The target was a nucleotidyltransferase from Campylobacterota.

Target sequence: MDKTTLLLKLKALQPIYQKEGVLLLGIFGSYARGEEKEMSDIDILIETTPQFLKTYKGFRAFSKLDEMKEELEKIFQKNIDFVDKEGLKQHNNSYILENTLYVS

Starting nanobody, numbered sequentially along the chain: QVQLVESGGGLVQAGGSLRLSCAASGFSLRLANNAWFRRAPGKEREFVAMIQANLGIIFYTDSVKGRFTISRDHAKNTVSLQMNSLRPEDTAVYYCATELLATGREYWGQGTRVTVSA

Predicted complex (target, then binder):
Amino acid sequence: MDKTTLLLKLKALQPIYQKEGVLLLGIFGSYARGEEKEMSDIDILIETTPQFLKTYKGFRAFSKLDEMKEELEKIFQKNIDFVDKEGLKQHNNSYILENTLYVS
Amino acid sequence: QVQLVESGGGLVQAGGSLRLSCAASGFSLRLANNAWFRRAPGKEREFVAMIQANLGIIFYTDSVKGRFTISRDHAKNTVSLQMNSLRPEDTAVYYCATELLATGREYWGQGTRVTVSA
């Protein structure tokens, strides 16, 4: 599966996750560079809404993200990694943000 | 035995900074989600900041975003909360909490008091 097909599938999934307060923003890593191999992880840039933390309080927020990760792993038959956009901004990590292919 | 010991609390002027530390023993921080919670006088305990073990995702409650930073030091097996631009509203007992990935069990420290004077 190439990056173009991956982005189309993520776009189709966006409304489902947006209703839960998780925005699937784009991909980075080997898939974004076209360097993916059979065992490559799919690296997804995400963002959460304030409503997500109101719905899933405390550690339940992490349990919910793990459930979503597992759902996507089943759909794509690949390991999924989430990286949070707000965390990258707070730690001044621009490399991932500059190398992300956004779902549009 | 899992133990969490907080330190670094104290009295500080509004606008000041304070760094809380939580020493974890009996488990590796890599195998647990970690969080800071606080309880202000007369209020229920609320979450402040959380860091996920596996993905490293970090959440902050809205009132502390941009002012507080959670971090981990794997060599010392500690989780820390850097608190900048402190306000009187930040006055609370701060608790370190962990959730072990293998069991889902939560462990809590005894708390460290932070007082922010006007």
């Amino acid at each position: 599966m190439d990056k173009t097909t991956l982005l189309l599938k993520l776009k189709a999934l966006q409304p489902i996750y947006q209703k839960e307060g998780v925005l699937l923003l784009g991909i980075f890593g080997s898939y974004a560079r076209g360097e993916e191999k059979e065992m490559s992880d799919i690296d997804i840039l995400i963002e959460t809404t304030p409503q997500f933390l109101k719905t899933y309080k405390g550690f339940r927020a992490f349990s919910k993200l793990d459930e979503m990760k597992e759902e996507l792993e089943k759909i794509f038959q690949k390991n999924i990694d989430f990286v949070d956009k707000e965390g990258l901004k707070q730690h001044n990590n621009s490399y991932i943000l500059e190398n992300t292919l956004y779902v549009s | 035995q899992v133990q969490l010991v907080e330190s670094g609390g104290g009295l500080v002027q509004a606008g000041g900074s304070l760094r809380l530390s939580c020493a974890a023993s009996g488990f590796s921080l890599r195998l647990a989600n970690n969080a800071w919670f606080r309880r202000a006088p007369g209020k229920e305990r609320e979450f402040v900041a959380m860091i996920q073990a596996n993905l490293g995702i970090i959440f902050y409650t809205d009132s502390v975003k941009g002012r507080f930073t959670i971090s981990r030091d794997h060599a010392k097996n500690t989780v820390s909360l850097q608190m900048n631009s402190l306000r009187p509203e930040d006055t609370a007992v701060y608790y370190c909490a962990t959730e072990l990935l293998a069991t889902g069990r939560e462990y809590w420290g005894q708390g460290t008091r932070v007082t922010v004077s006007a």

Every effect reported here rests on a computed assessment of a predicted interface, so neither structures nor outcomes were measured.

I51L and F59Y, applied together to CDR2 of the starting nanobody, yielded a far looser predicted binder. Binder I51 had only grazed target F62, whereas binder F59 had nestled among target T48, F52, L53, A61, F62 and L65. The mutant could not be placed reliably on the target. An added hydroxyl may be unwelcome in that largely nonpolar pocket, but the two mutations were not separated. The start remained the working design.

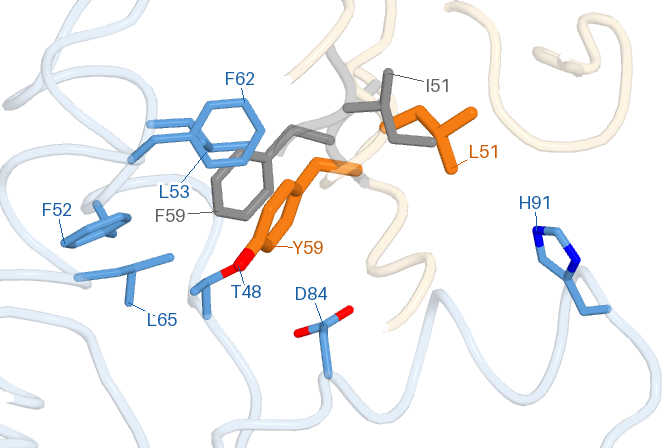
Binder F59Y and I51L with target T48, F52, L53, F62 and L65, showing old side chains in gray, new ones in orange and target residues in blue. Only one of the repeated predictions is pictured each time, with dashes for its possible hydrogen bonds; only those that persist from model to model count as bonds in the text.

For the G56K variant, predicted affinity rose sharply relative to the working design. The CDR2 glycine had made no stable contact, while the lysine formed a salt bridge with target D81, lay against target V83 and shared a backbone hydrogen bond with target D84. Nearby, binder I57 traded target L65 for V83, binder I58 reached target G87, and binder Q52 and L55 let go of target D66 and K69, respectively. A long, positive side chain probably helped anchor the loop along the target strand carrying D81. This became the working design.

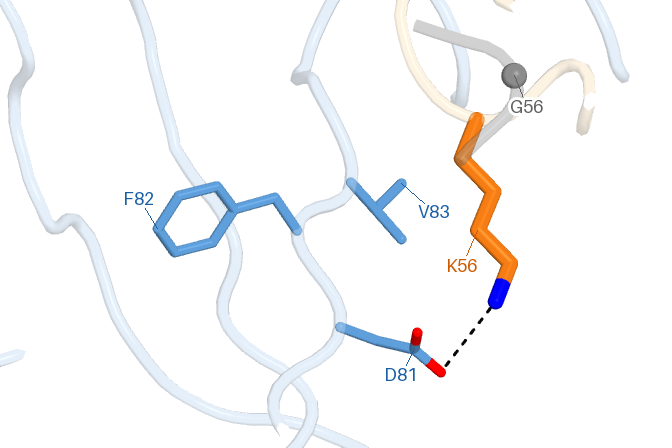
Binder G56K with target D81, F82 and V83.

Next to the working design, the N33D variant was predicted to bind worse. In CDR1, both asparagine and aspartate rested against target F59 and F62, aromatic residues on a helix. Since the shape and contacts hardly changed, the likely cost was placing a negative charge beside nonpolar rings. Binder N33 was kept.

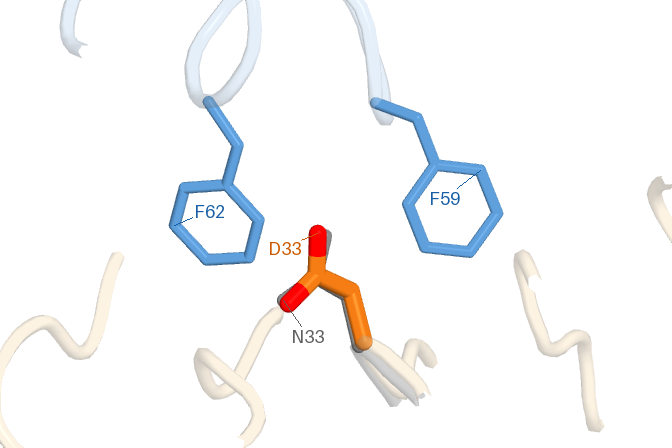
Binder N33D with target F59 and F62.

Introducing N33S lowered predicted binding. Serine still touched target F59 and F62 and carried no charge, so charge could not be the only consideration at this position. The neutral amide of asparagine may cover the rings more fully than a short hydroxyl side chain does. The mutation was dropped.

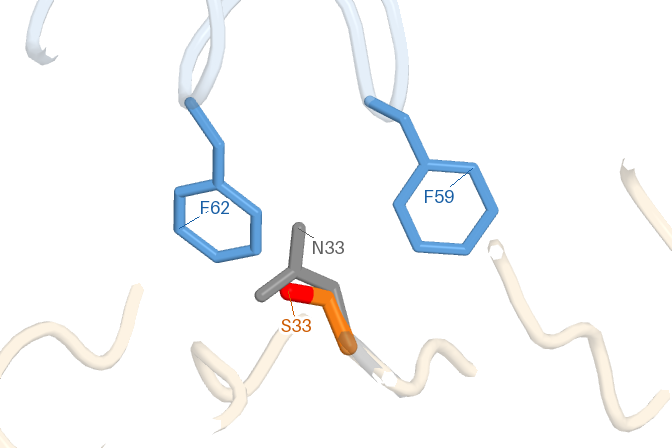
Binder N33S beside target F59 and F62.

In terms of predicted binding, K56D with F59Y was a long step backward from the working design. Binder K56 had paired with target D81, and binder F59 had filled the pocket around target L53 and F62, but the mutant gave no dependable arrangement. Repulsion between the new aspartate and target D81 was one plausible cause, and burial of the tyrosine hydroxyl another. Neither mutation was retained.

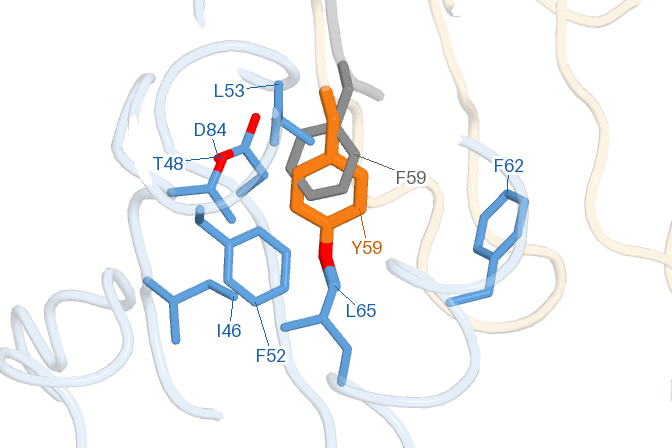
Binder F59Y with target I46, T48, F52, L53, F62 and L65.

I58L and T98S, applied to the working design, yielded a looser binder in the prediction. In CDR2, isoleucine had leaned on G87 and Q90 of a target helix, and leucine held on to G87 alone. In CDR3, threonine and serine both merely brushed target F59. The lost contact pointed toward I58L, though this design did not isolate it, and both mutations were set aside.

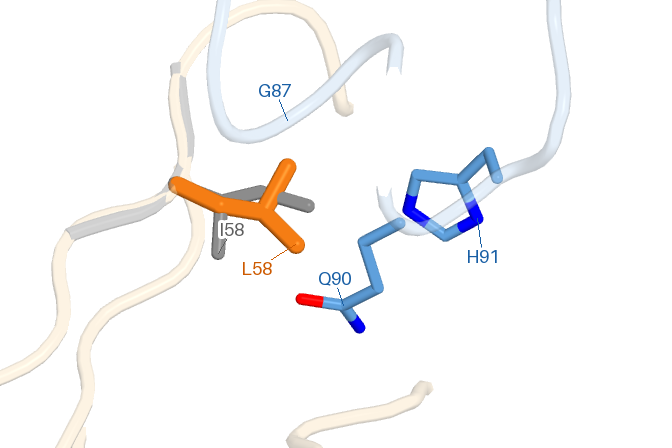
Binder I58L with target G87, Q90 and H91.

For the variant carrying A35V and I58D, computed affinity fell steeply, and no trustworthy complex emerged. Binder A35 in CDR1 had sat against target F59, where valine may have been too bulky. Aspartate at binder position 58 put a charge where a nonpolar side chain had met target G87 and Q90. Either or both could have been responsible, and the working design stood.

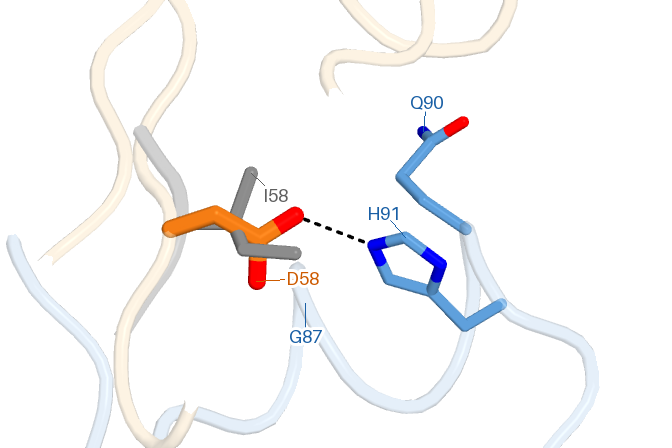
Binder I58D near target G87, Q90 and H91.

Compared with the working design, the variant with N33F and I58L was predicted to bind far worse. Its position on the target was too uncertain for new contacts to be read. A phenyl ring in place of binder N33 might have crowded target F59 and F62, while leucine might have fitted less well by target Q90. Their shares of the loss were unknown, and the pair was discarded.

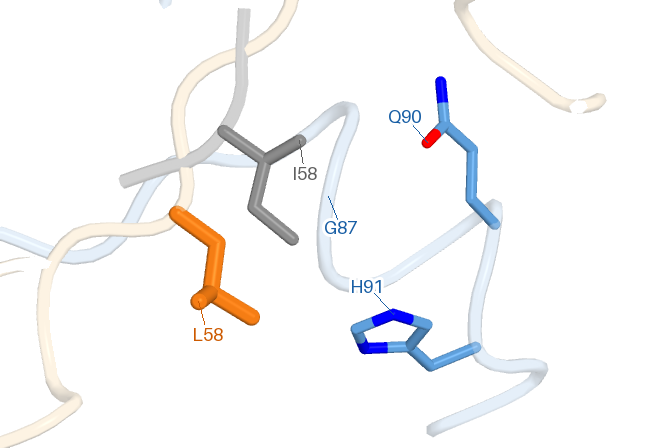
Binder I58L alongside target G87, Q90 and H91.

Introducing Q52L greatly lowered modelled binding. The CDR2 glutamine had lain against target F62, and with leucine the nanobody found no convincing placement. Leucine often suits an aromatic neighbour, but here its branched shape may have fitted poorly, or the site may prefer a polar group with target D66 nearby. Glutamine stayed in the working design.

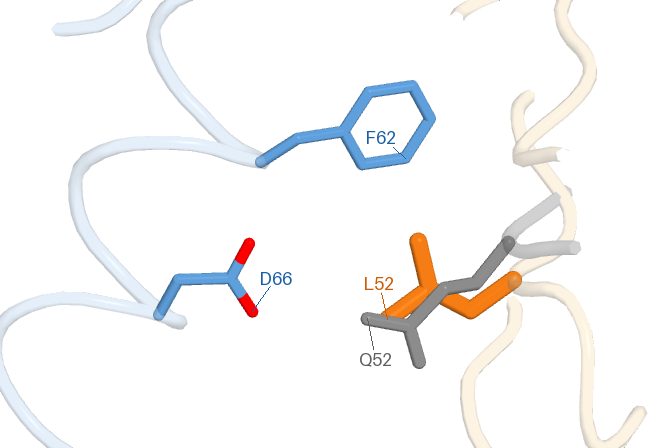
Binder Q52L with target F62 and D66.

In terms of predicted binding, F59L was neither a gain nor a loss. Leucine in this CDR2 position kept contact with target T48, L53 and F62 but no longer reached target A61 and L65. The pocket therefore seemed to accept a smaller hydrophobic side chain, with no strict need for a ring. The working design kept its phenylalanine.

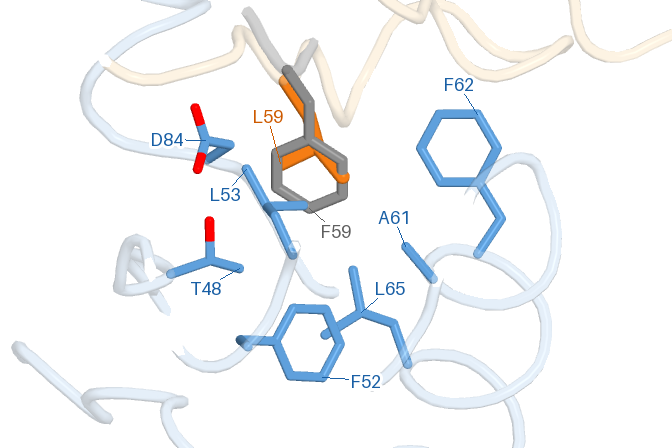
Binder F59L among target T48, L53, A61, F62 and L65.

Q52S and L55E, applied together in CDR2, yielded a tighter predicted binder. Serine preserved the contact that glutamine had made with target F62. Binder L55 had only skimmed target H91, whereas E55 made a hydrogen bond to it involving the backbone. That bond may have helped, as may a small polar residue at binder position 52, but neither mutation was tested alone. Both joined G56K in the working design.

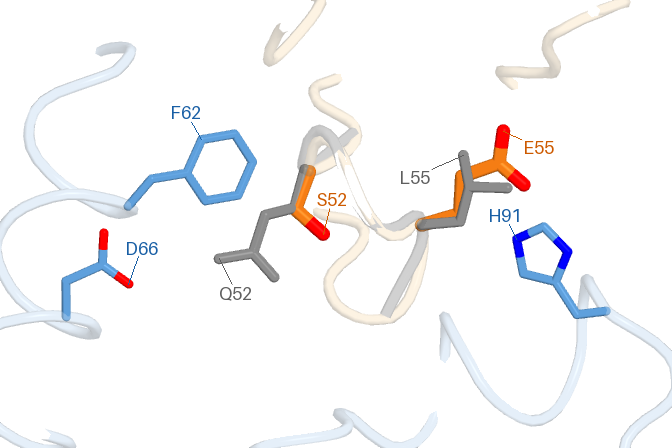
Binder Q52S and L55E with target F62, D66 and H91.

For the M50A variant, predicted affinity stayed about level with the new working design. The CDR2 methionine had touched target G58 and F62, and alanine reached only F62. Meanwhile, binder F59 picked up target F52, and binder D62 met target P50. Those additions may have offset the trimmed side chain, but the mutation was not carried forward.

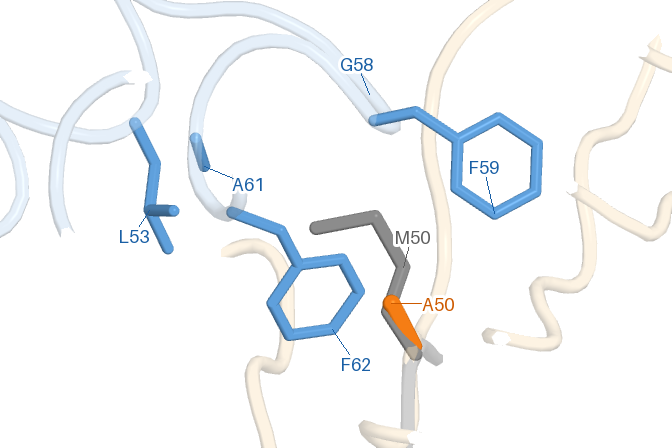
Binder M50A with target L53, G58, F59, A61 and F62.

Next to the working design, the variant with E55D and I58T bound worse in the prediction. The shorter aspartate lost the hydrogen bond to target H91. Binder I58 had made a backbone hydrogen bond to target D84 and rested on target E86, G87 and Q90, while threonine scarcely reached D84 and G87. In the binder framework, F37 and Y60 also lost target G58 and E86, respectively, although binder F59 gained target F52. Shortening both side chains apparently loosened the hold on the helix bearing target H91, and neither change was kept.

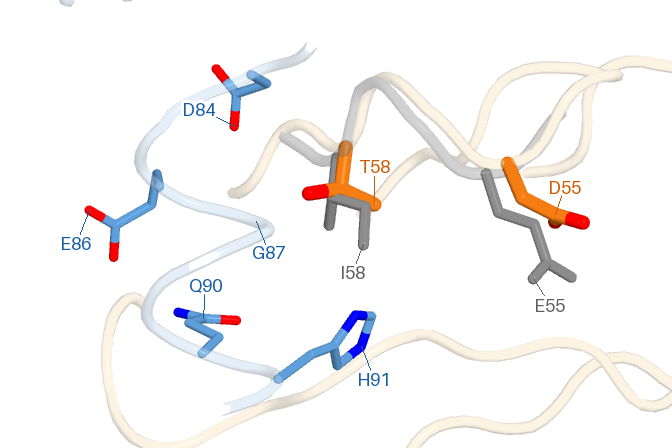
Binder I58T and E55D with target D84, E86, G87, Q90 and H91.

Introducing I58N with E99W lowered predicted binding by a wide margin. Asparagine kept the backbone bond to target D84 and the contact with G87, but gave up target E86 and Q90. In CDR3, tryptophan lay against target F59 as glutamate had. Binder Y60 lost its hydrogen bond to target Q90, and new contacts, including binder K65 with target E86 and binder I70 with target H91, did not compensate. Poorer coverage of the helix or the bulk of tryptophan could have been at fault, and the pair was rejected.

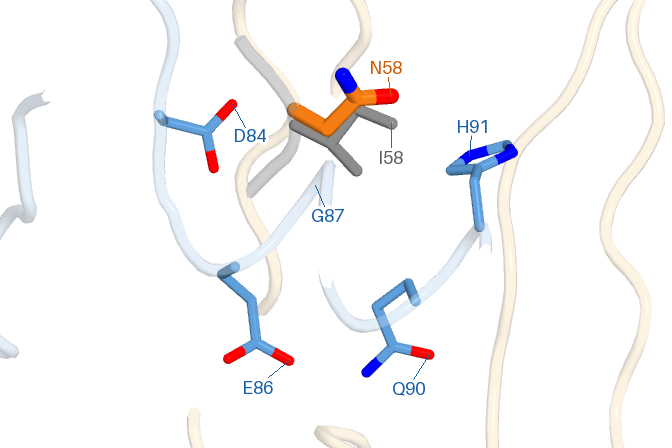
Binder I58N with target D84, E86, G87, Q90 and H91.

As far as computed binding went, E99G was neither an advance nor a setback. Removing the CDR3 side chain left only a glancing contact with target F59, and binder F37 parted from target G58. The glutamate thus appeared to contribute little overall, despite sitting at the interface. The working design was unchanged.

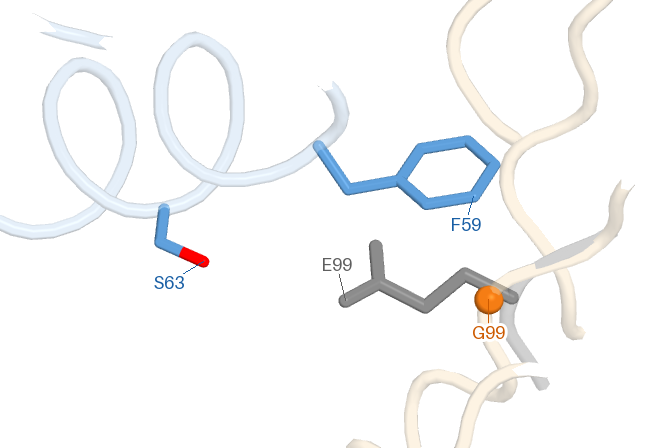
Binder E99G with target F59 and S63.

M50A and K56G, applied to the working design, yielded a looser modelled binder. Alanine again lost target G58. Glycine kept the backbone hydrogen bond with target D84 but gave up the salt bridge to target D81 and the packing along D81 and V83. Because M50A alone had made little difference in the same background, the missing lysine side chain was the likely cause. Binder M50 and K56 both stayed.

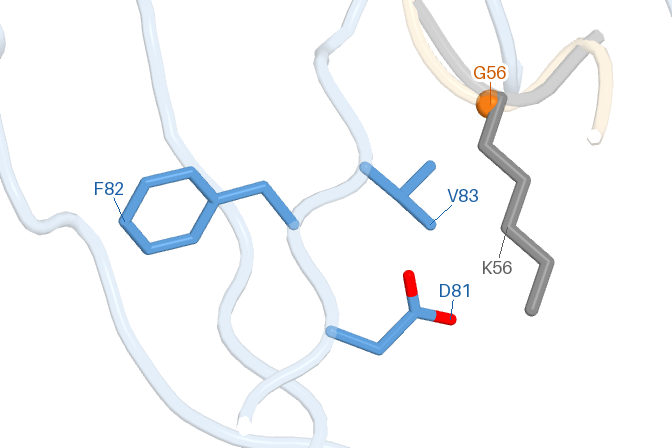
Binder K56G with target D81, F82 and V83.

For the N34T variant, expected affinity held roughly level. Both residues at this CDR1 position made only faint contact with target F59, which was consistent with a minor role in the interface. Binder Y60 lost its hydrogen bond to target Q90 at no evident cost. The mutation was not adopted.

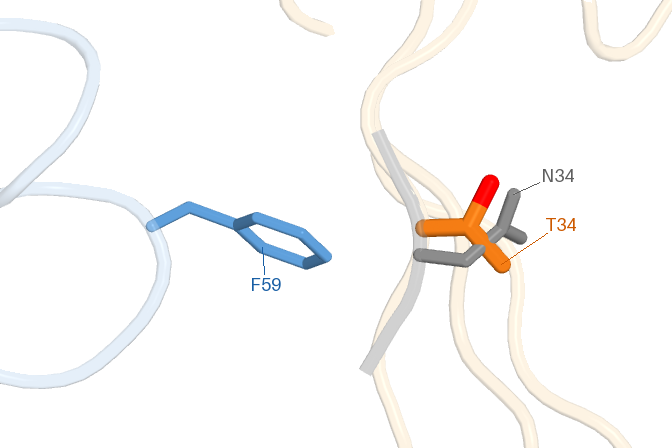
Binder N34T with target F59.

Set against the working design, the I58R variant was predicted to bind worse. Arginine touched target H91 and hydrogen bonded to it, but abandoned the backbone bond to target D84 and the contacts with target E86, G87 and Q90. Binder Y60 also left target E86, while binder F59 gained target F52. Reaching farther along the helix seemed a poor exchange for the original fit, so arginine was not taken up.

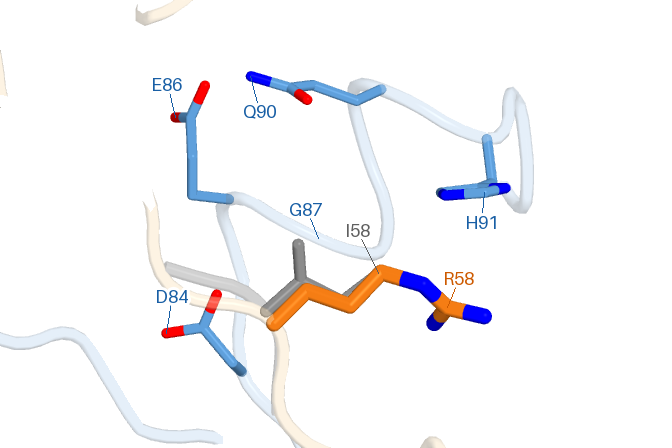
Binder I58R with target D84, E86, G87, Q90 and H91.

Introducing I58Y raised predicted binding. Like isoleucine, tyrosine made the backbone hydrogen bond to target D84 and lay over target E86, G87 and Q90, while binder Y60 lost its contact with E86 and its hydrogen bond to Q90. The contacts alone did not explain the gain. One possibility was that a flat ring fitted more closely over the helix surface left open by target G87, which has no side chain. The mutation entered the working design.

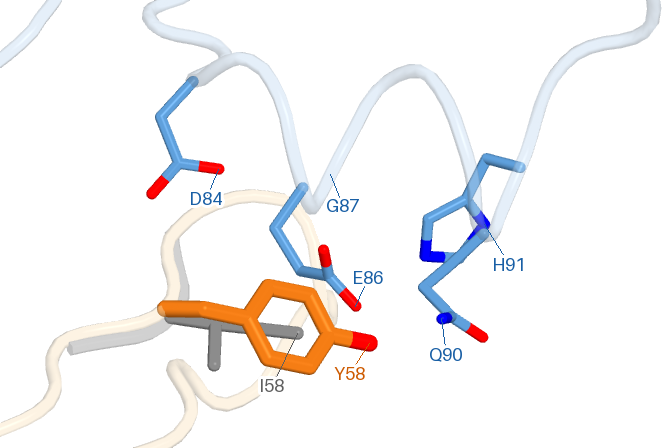
Binder I58Y with target D84, E86, G87, Q90 and H91.

The best design overall carried Q52S, L55E, G56K and I58Y, all in CDR2. It was predicted to bind far better than the start, and its interface was modelled with confidence.

Final sequence: QVQLVESGGGLVQAGGSLRLSCAASGFSLRLANNAWFRRAPGKEREFVAMISANEKIYFYTDSVKGRFTISRDHAKNTVSLQMNSLRPEDTAVYYCATELLATGREYWGQGTRVTVSA

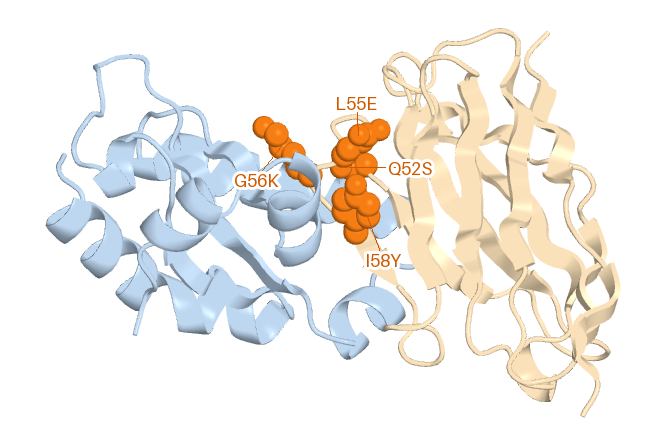
The whole final complex, with the target in pale blue, the binder in pale orange and the side chains that differ from the start as orange spheres.

Taken together, the predictions favored a binder whose CDR2 carried most of the interface. The clearest preference was for lysine at binder position 56, pairing with target D81 while its backbone bonded to target D84. Binder I57, never varied, spanned target I46, F62, L65 and F82 through D84. Binder position 58 did best with tyrosine over target E86, G87 and Q90, and position 59 accepted phenylalanine or leucine in the nonpolar pocket around target L53 and F62. Binder S52 and E55 were favored as a pair, beside target F62 and H91. Against target F59 and F62, asparagine was preferred at binder position 33, whereas binder M50, N34 and E99 each tolerated the one replacement tested alone.

The predictions argued against aspartate or serine at binder position 33, leucine at 52, arginine at 58 and removal of the lysine at 56. Designs containing F59Y, bulkier residues at binder positions 33, 35 or 99, or leucine or a small polar or acidic residue at 58 also fared poorly, but those mutations came only in pairs, so the case against each was less certain.